Engineer: The target is a DUF2247 domain-containing protein from Bacillaceae, possibly a single domain of it: MNQGAVVWQFEKRKWRFGILAYLKMKHLDDFGELLNKVTEVYADFNYPEDMNSLINYLPPKDGYNPSQYSKDENLVRLINIFNDFLNKEQQNLQNDMTL

The starting nanobody, numbered sequentially along its chain, is: QVQLVESGGGLVQAGDSLRLSCAASGRPVYYLAMGWFRQALGKEREFVAVIVGIDDSTYYTDSVKGRFTISRDNAKNTVYLQMNSLKPEDTAVYYCARYTKATRRYIRRADKYSYWGQGTQVTVSS

In silico complex, binder last:
């Protein structure tokens, strides 16, 4: 992998993180709309596997049964996963490149 | 089938401090916020404090600002209410509750909370 391609992939992850962090701040009052926007980013970034757990139309992989919870509780679960993803991605980007 | 259990209440003198704990157990229930409410004898249950899980933002009713602090420990699945400079007016049963709606709009409204503890009595004598 040449150095230009590695830099481009890292900048792409930084862009994705920046967009998602911005969306979190803009949609603090409507998490259904936030998750819709996160799904759009998922598609725009060509369906990255590290976002699969954030996507409401994909089946849960952890034995979670959505029928045992209300619609709002299921949305709140995805929002918690999204928040954890952002925190982890921030750490990963800092570790890969000191800013 | 989440169970919320408050502890740390008691009888204290005006000016004293107490720390309330709210431990959660049972099946995991994802929540947007955890709140503390209180009910004095003959009054309606009122909002005291809330912590929002996504960004740890906190909100307080005016009469407790600067005296009470809500915090959480995710490793212990526990939420705390530190109550300093207690006054007789703080006498009430204190309840912790989980807010599971997908909007921040109603985090101060008791009727929008889905899961409640049994409460712990706090009595502040003059």
């Amino acid at each position: 992998m040449n150095q230009g391609a590695v830099v481009w992939q890292f900048e792409k992850r930084k862009w994705r993180f920046g967009i998602l962090a911005y969306l979190k701040m803009k949609h603090l009052d409507d998490f259904g709309e936030l998750l819709n926007k996160v799904t759009e980013v998922y598609a725009d970034f060509n369906y990255p596997e590290d976002m699969n757990s954030l996507i409401n139309y994909l089946p849960p992989k952890d034995g979670y049964n959505p029928s045992q919870y209300s619609k709002d509780e299921n949305l709140v679960r995805l929002i918690n996963i999204f928040n954890d993803f952002l925190n982890k991605e921030q750490q990963n980007l800092q570790n890969d490149m000191t800013l | 089938q989440v169970q919320l259990v408050e502890s740390g209440g008691g009888l204290v003198q005006a000016g004293d401090s107490l720390r309330l704990s709210c431990a959660a157990s049972g099946r995991p229930v994802y929540y947007l916020a955890m709140g503390w409410f209180r009910q004095a004898l003959g009054k309606e249950r009122e909002f005291v404090a809330v912590i929002v899980g996504i960004d740890d933002s906190t909100y307080y009713t005016d009469s407790v600002k600067g005296r009470f602090t809500i915090s959480r420990d995710n490793a212990k699945n526990t939420v705390y209410l530190q109550m300093n400079s207690l006054k007789p007016e703080d006498t009430a049963v204190y309840y912790c509750a989980r807010y599971t709606k997908a909007t921040r709009r109603y985090i101060r409204r008791a009727d929008k909370y889905s899961y409640w503890g049994q409460g712990t009595q706090v009595t502040v004598s003059s």

What is the site like?

Analyst: It is mostly helical, with the target's hydrophobic F31, L75, V76 and I79 among polar residues such as K24, D72, E73, N80 and N83. Target loops add L28, D29 and Y69. All structures and outcomes here are computed, with each change's effect inferred from predictions rather than measured.

Engineer: Take P28->T, T100->P and R104->G. P28's backbone hydrogen-bonds to target Y69, T100 rests on target E73, and R104 on target L28 and F31.

Analyst: The combination is predicted to be harmful. No reliable pose emerges, so the contacts cannot explain why.

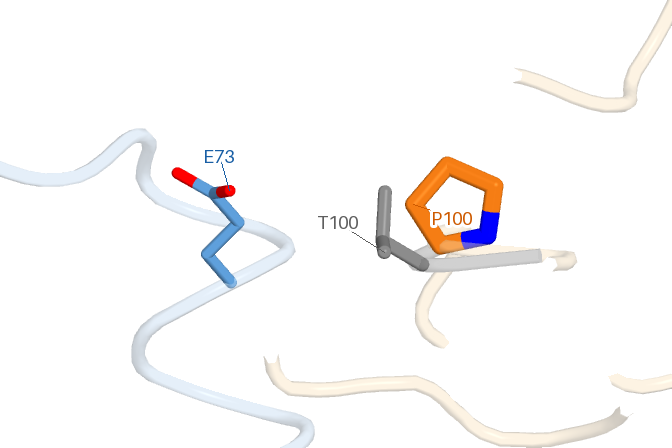
T100->P near target E73, with the old side chain gray, the new one orange and target residues blue. In every panel, a dashed line is a polar contact in that particular model; a bond that most other predictions lack is treated as absent in the text.

Engineer: What about Y31->N and A102->S? Y31 grazes target V76 and N80. A102 pairs backbones with target F31 and touches D72 and L75.

Analyst: Computed binding holds level. S102 hydrogen-bonds to target D72 but loses the backbone pairing, perhaps an even trade.

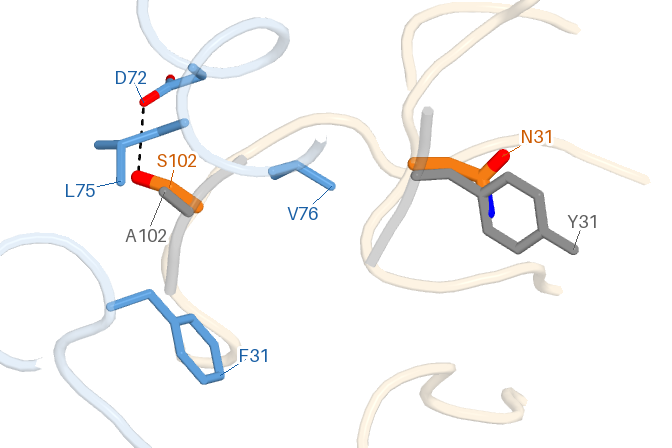
A102->S and Y31->N with target F31, D72, L75 and V76.

Engineer: And Y31->S and A102->G, along with R27->L, where the arginine lies against target Y69?

Analyst: That scores below the current lead, still the starting design. L27 has no steady contact and G102 only brushes the target. Losing alanine's methyl and gaining flexibility may loosen CDR3.

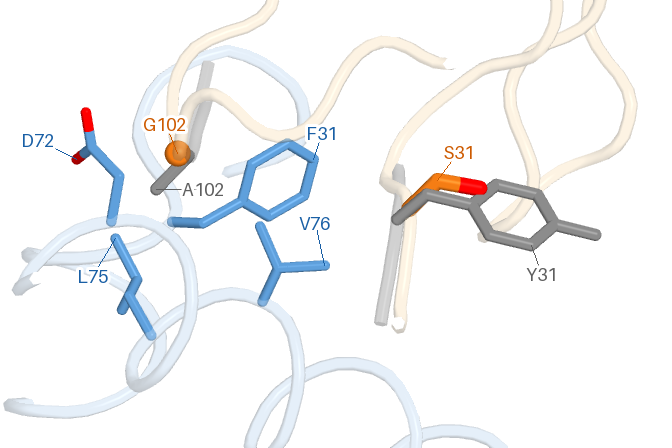
A102->G and Y31->S with target F31, D72, L75 and V76.

Engineer: Suppose R27->L comes with Y31->L, replacing the same contacts.

Analyst: It is a poorer predicted binder, with an uncertain pose. Both variants carrying L27 fall back, hinting that arginine suits the target's Y69 ring, though neither isolates it.

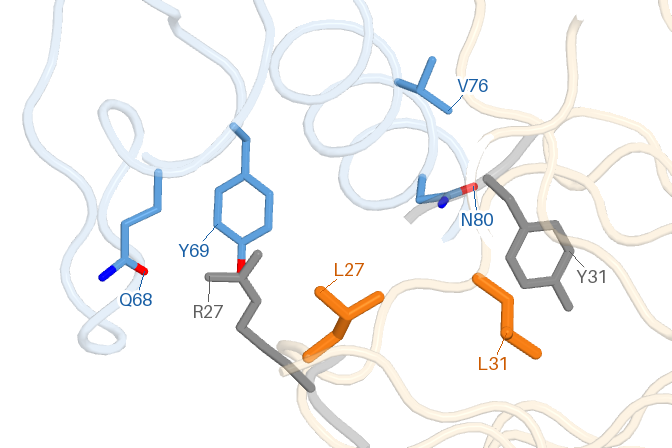
R27->L and Y31->L with target Q68, Y69, V76 and N80.

Engineer: How about I54->L with R104->L? I54 touches target K24 and I79, and its backbone bonds to K24 and N83.

Analyst: The pair is predicted to be harmless. L54 keeps the bond to target K24 and packs against F31, I79 and N83. L104 still covers target L28 and F31, suggesting that this contact needs no charge.

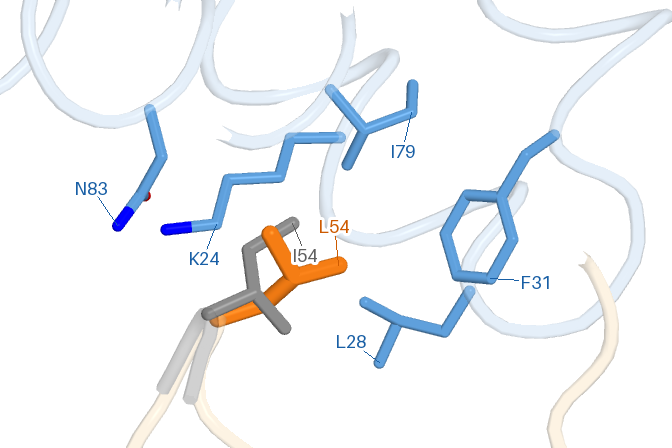
I54->L with target K24, L28, F31, I79 and N83.

Engineer: Now R27->Q, I54->Q and T100->K, at the contacts with target Y69, K24 and I79, and E73, respectively.

Analyst: Computed binding goes down sharply, and no dependable pose remains. Offering lysine to the target's glutamate is evidently not enough in this combination.

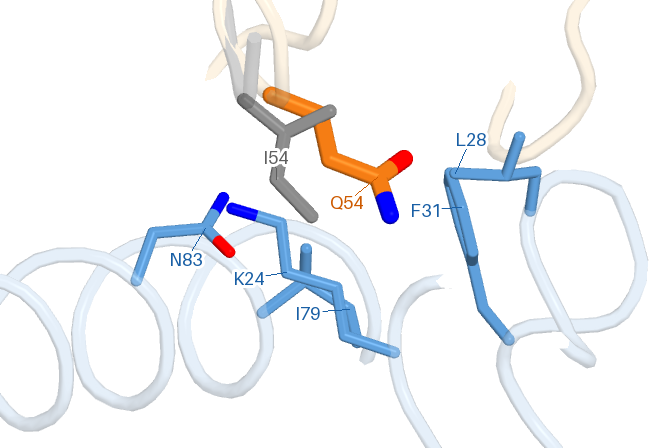
I54->Q with target K24, L28, F31, I79 and N83.

Engineer: Consider Y30->E, L32->W and A102->R. Y30 spans target Y64, V76, R77 and N80, while L32, like A102, meets target F31 and also touches V76.

Analyst: I expect a much weaker binder. The pose is unresolved, so crowding of target F31 by two large side chains is only a guess.

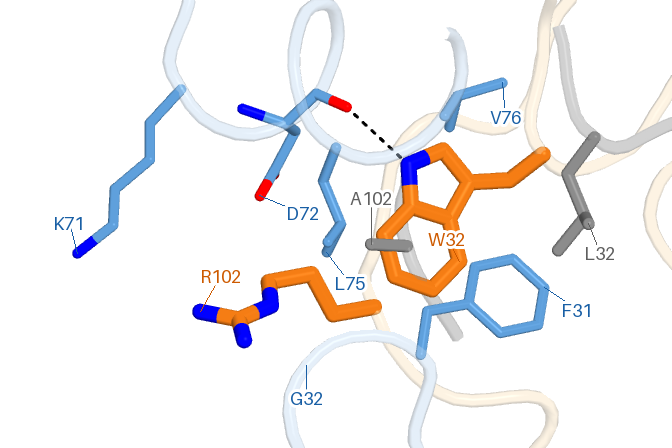
A102->R and L32->W with target F31, G32, K71, D72, L75 and V76.

Engineer: What if Y31->L and I54->Q are paired, one grazing target V76 and N80, the other at K24 and I79?

Analyst: They score below the current lead, again without a trustworthy pose. Polar glutamine may suit the nonpolar patch around target I79 poorly, but L31 could also be responsible.

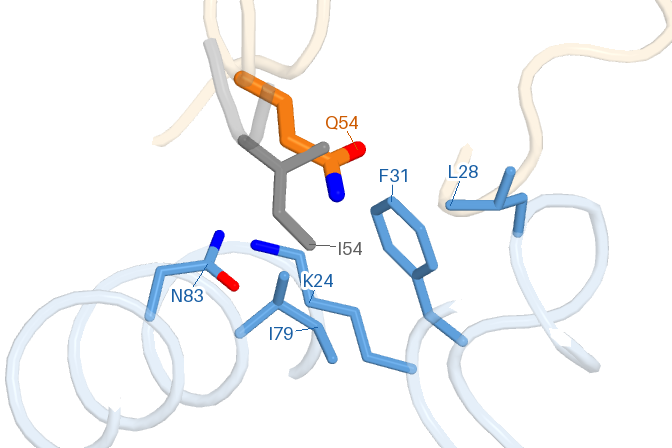
I54->Q beside target K24, L28, F31, I79 and N83.

Engineer: And P28->S, I54->L and T100->P, where the old residues meet target Y69, K24 and I79, and E73?

Analyst: Computed binding goes down. S28 preserves the bond to target Y69, but L54 makes no backbone bonds and P100 only skims E73. Proline may distort CDR3, though nothing isolates that.

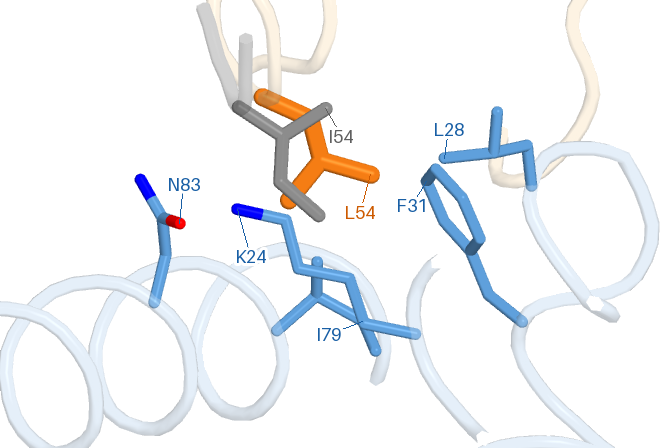
I54->L beside target K24, L28, F31, I79 and N83.

Engineer: Take Y30->E, Y31->T and T100->Y, replacing both tyrosines near target V76 and N80 and the threonine on E73.

Analyst: This is a poorer predicted binder. E30 and T31 bond to target N80, and binder K101 gains a salt bridge with target D72. However, the bonds from P28 to target Y69 and from Y115 to target E73 vanish, which may outweigh those gains.

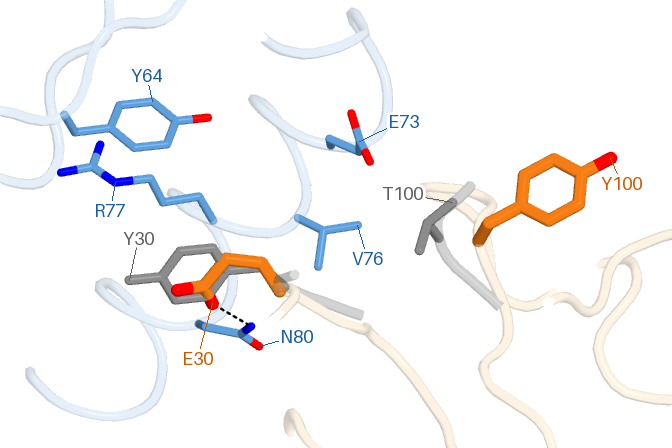
Y30->E and T100->Y with target Y64, E73, V76, R77 and N80.

Engineer: What of V29->Y, T100->P and Y115->F? V29 grazes target Y69 and E73, T100 touches E73, and Y115 hydrogen-bonds to it.

Analyst: They are predicted to be harmful. Y29 reaches target E73, but P100 hardly does, and F115, lacking the hydroxyl, loses steady contact. P28's bond goes too. The loosened hold on that glutamate is a plausible cause.

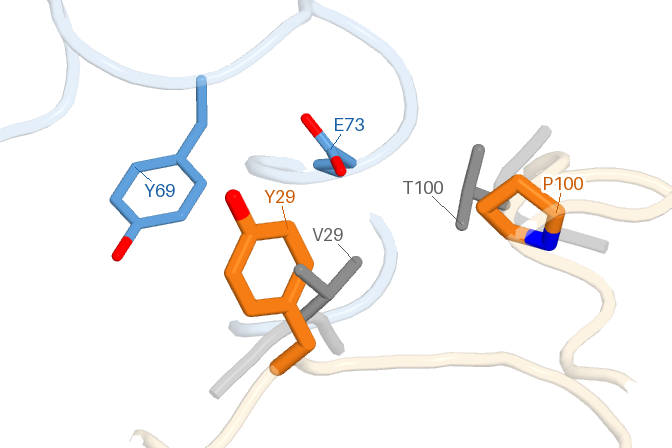
T100->P and V29->Y with target Y69 and E73.

Engineer: How do P28->Y, Y31->I and A102->E fare? The old residues sit at target Y69, at V76 and N80, and at F31, D72 and L75.

Analyst: They score far below the current lead, with no credible pose. E102 might be both too large and repelled by target D72.

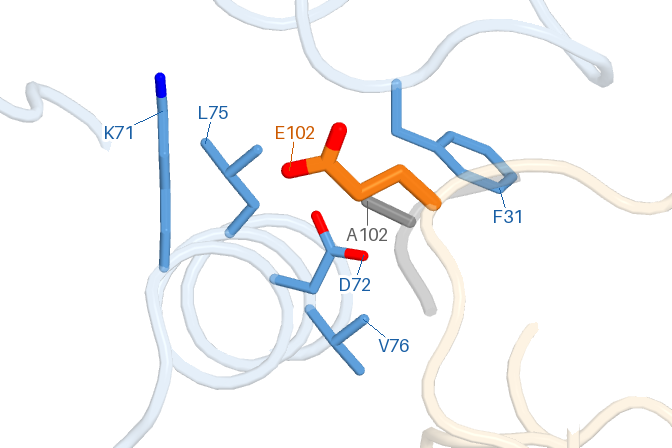
A102->E, laid onto the earlier design's pose, with target F31, K71, D72, L75 and V76.

Engineer: Then P28->T at target Y69, with K101->R and I107->L? K101 brushes target D72 and V76, and I107 has no steady contact.

Analyst: Predicted binding is about unchanged. T28 loses the bond to target Y69 and T100 leaves E73, while A102 gains a backbone bond to target D72, possibly compensating. R101 and L107 remain peripheral.

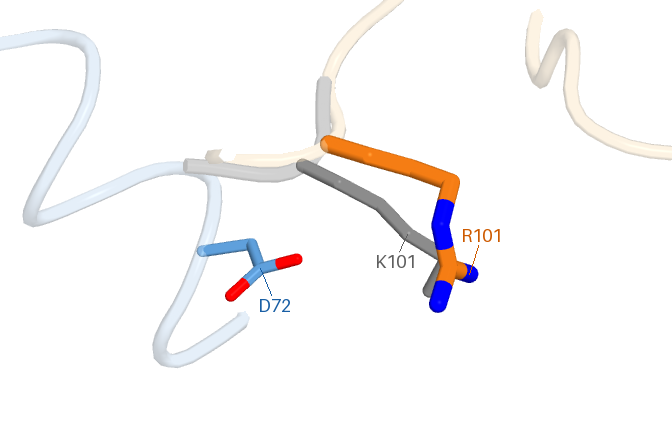
K101->R with target D72.

Engineer: What about Y30->S, G53->T and K101->R? Y30 has its broad contact around target V76 and R77, G53 grazes target N83, and K101 grazes D72 and V76.

Analyst: Computed binding goes up, and all three carry forward into the current lead. S30 still touches target V76 and R77, and T53 hydrogen-bonds to N80. Binder V29 settles onto target Y69 and E73, and A102 bonds to D72. The smaller serine may let CDR1 sit closer, though the credit cannot be divided.

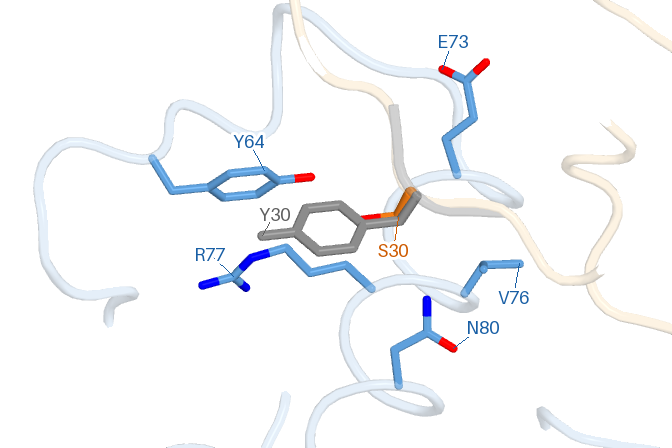
Y30->S with target Y64, E73, V76, R77 and N80.

Engineer: From there, take S30->Y, L32->P and I54->L. S30 touches target V76 and R77, L32 touches F31 and V76, and I54 bonds to K24 and N83.

Analyst: A much weaker binder is expected. All three still touch the target, but L54 lacks the backbone bonds, V29 loses its packing, and R27 loses a bond to target Q68's backbone. Tyrosine's bulk or proline's rigidity may displace CDR1.

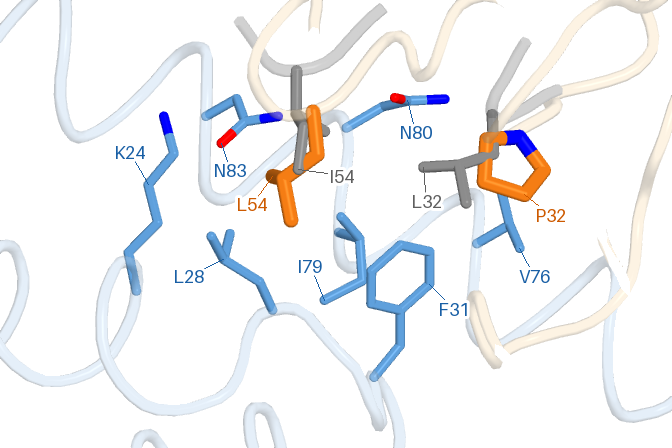
I54->L and L32->P with target K24, L28, F31, V76, I79, N80 and N83.

Engineer: And L32->K with R104->G? L32 lies on target F31 and V76, and R104 on target L28 and F31.

Analyst: The pair is predicted to be helpful, and both are kept. K32 stays against target F31 and bonds to target L28's backbone, while G104 pairs backbones with target D29. I54 gains packing on target K24 and L28, and A102 pairs with target F31 again. Removing arginine may make room for lysine, which could explain why G104 did not help earlier, although its partners then may be to blame.

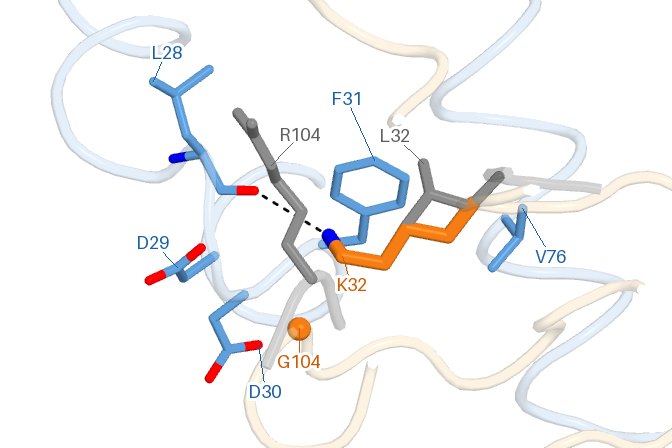
L32->K and R104->G with target L28, D29, D30, F31 and V76.

Engineer: Which design is best overall?

Analyst: That one, carrying Y30->S, L32->K, G53->T, K101->R and R104->G. It is a far better predicted binder than the start, with a confidently modelled interface: QVQLVESGGGLVQAGDSLRLSCAASGRPVSYKAMGWFRQALGKEREFVAVIVTIDDSTYYTDSVKGRFTISRDNAKNTVYLQMNSLKPEDTAVYYCARYTRATGRYIRRADKYSYWGQGTQVTVSS

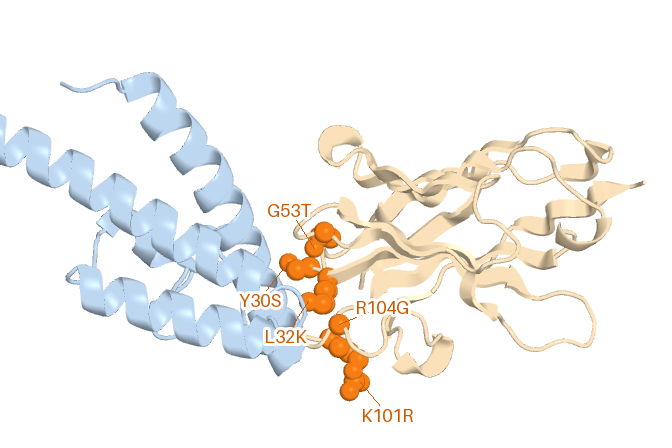
The whole final complex, with the target pale blue, the binder pale orange and changed side chains as orange spheres.

Engineer: So what does this target want?

Analyst: The predictions favor backbone hydrogen bonds supported by compact packing. In CDR1, they favor R27, P28 and V29 around target Y69, a small residue at 30, and lysine at 32, whose chain can lie on target F31 while its tip reaches a backbone carbonyl. Binder Y31's backbone holds target N80, a bond no longer steady for T53. Position 54 suits a branched hydrophobic residue, with isoleucine retaining both backbone bonds to target K24 and N83.

In CDR3, they favor alanine or serine at 102, glycine at 104 alongside K32, and T100 and Y115 against target E73. They lean against L27, Q54, proline at 32 or 100, F115, and glycine or large charged residues at 102, though each appears only in combination with other changes.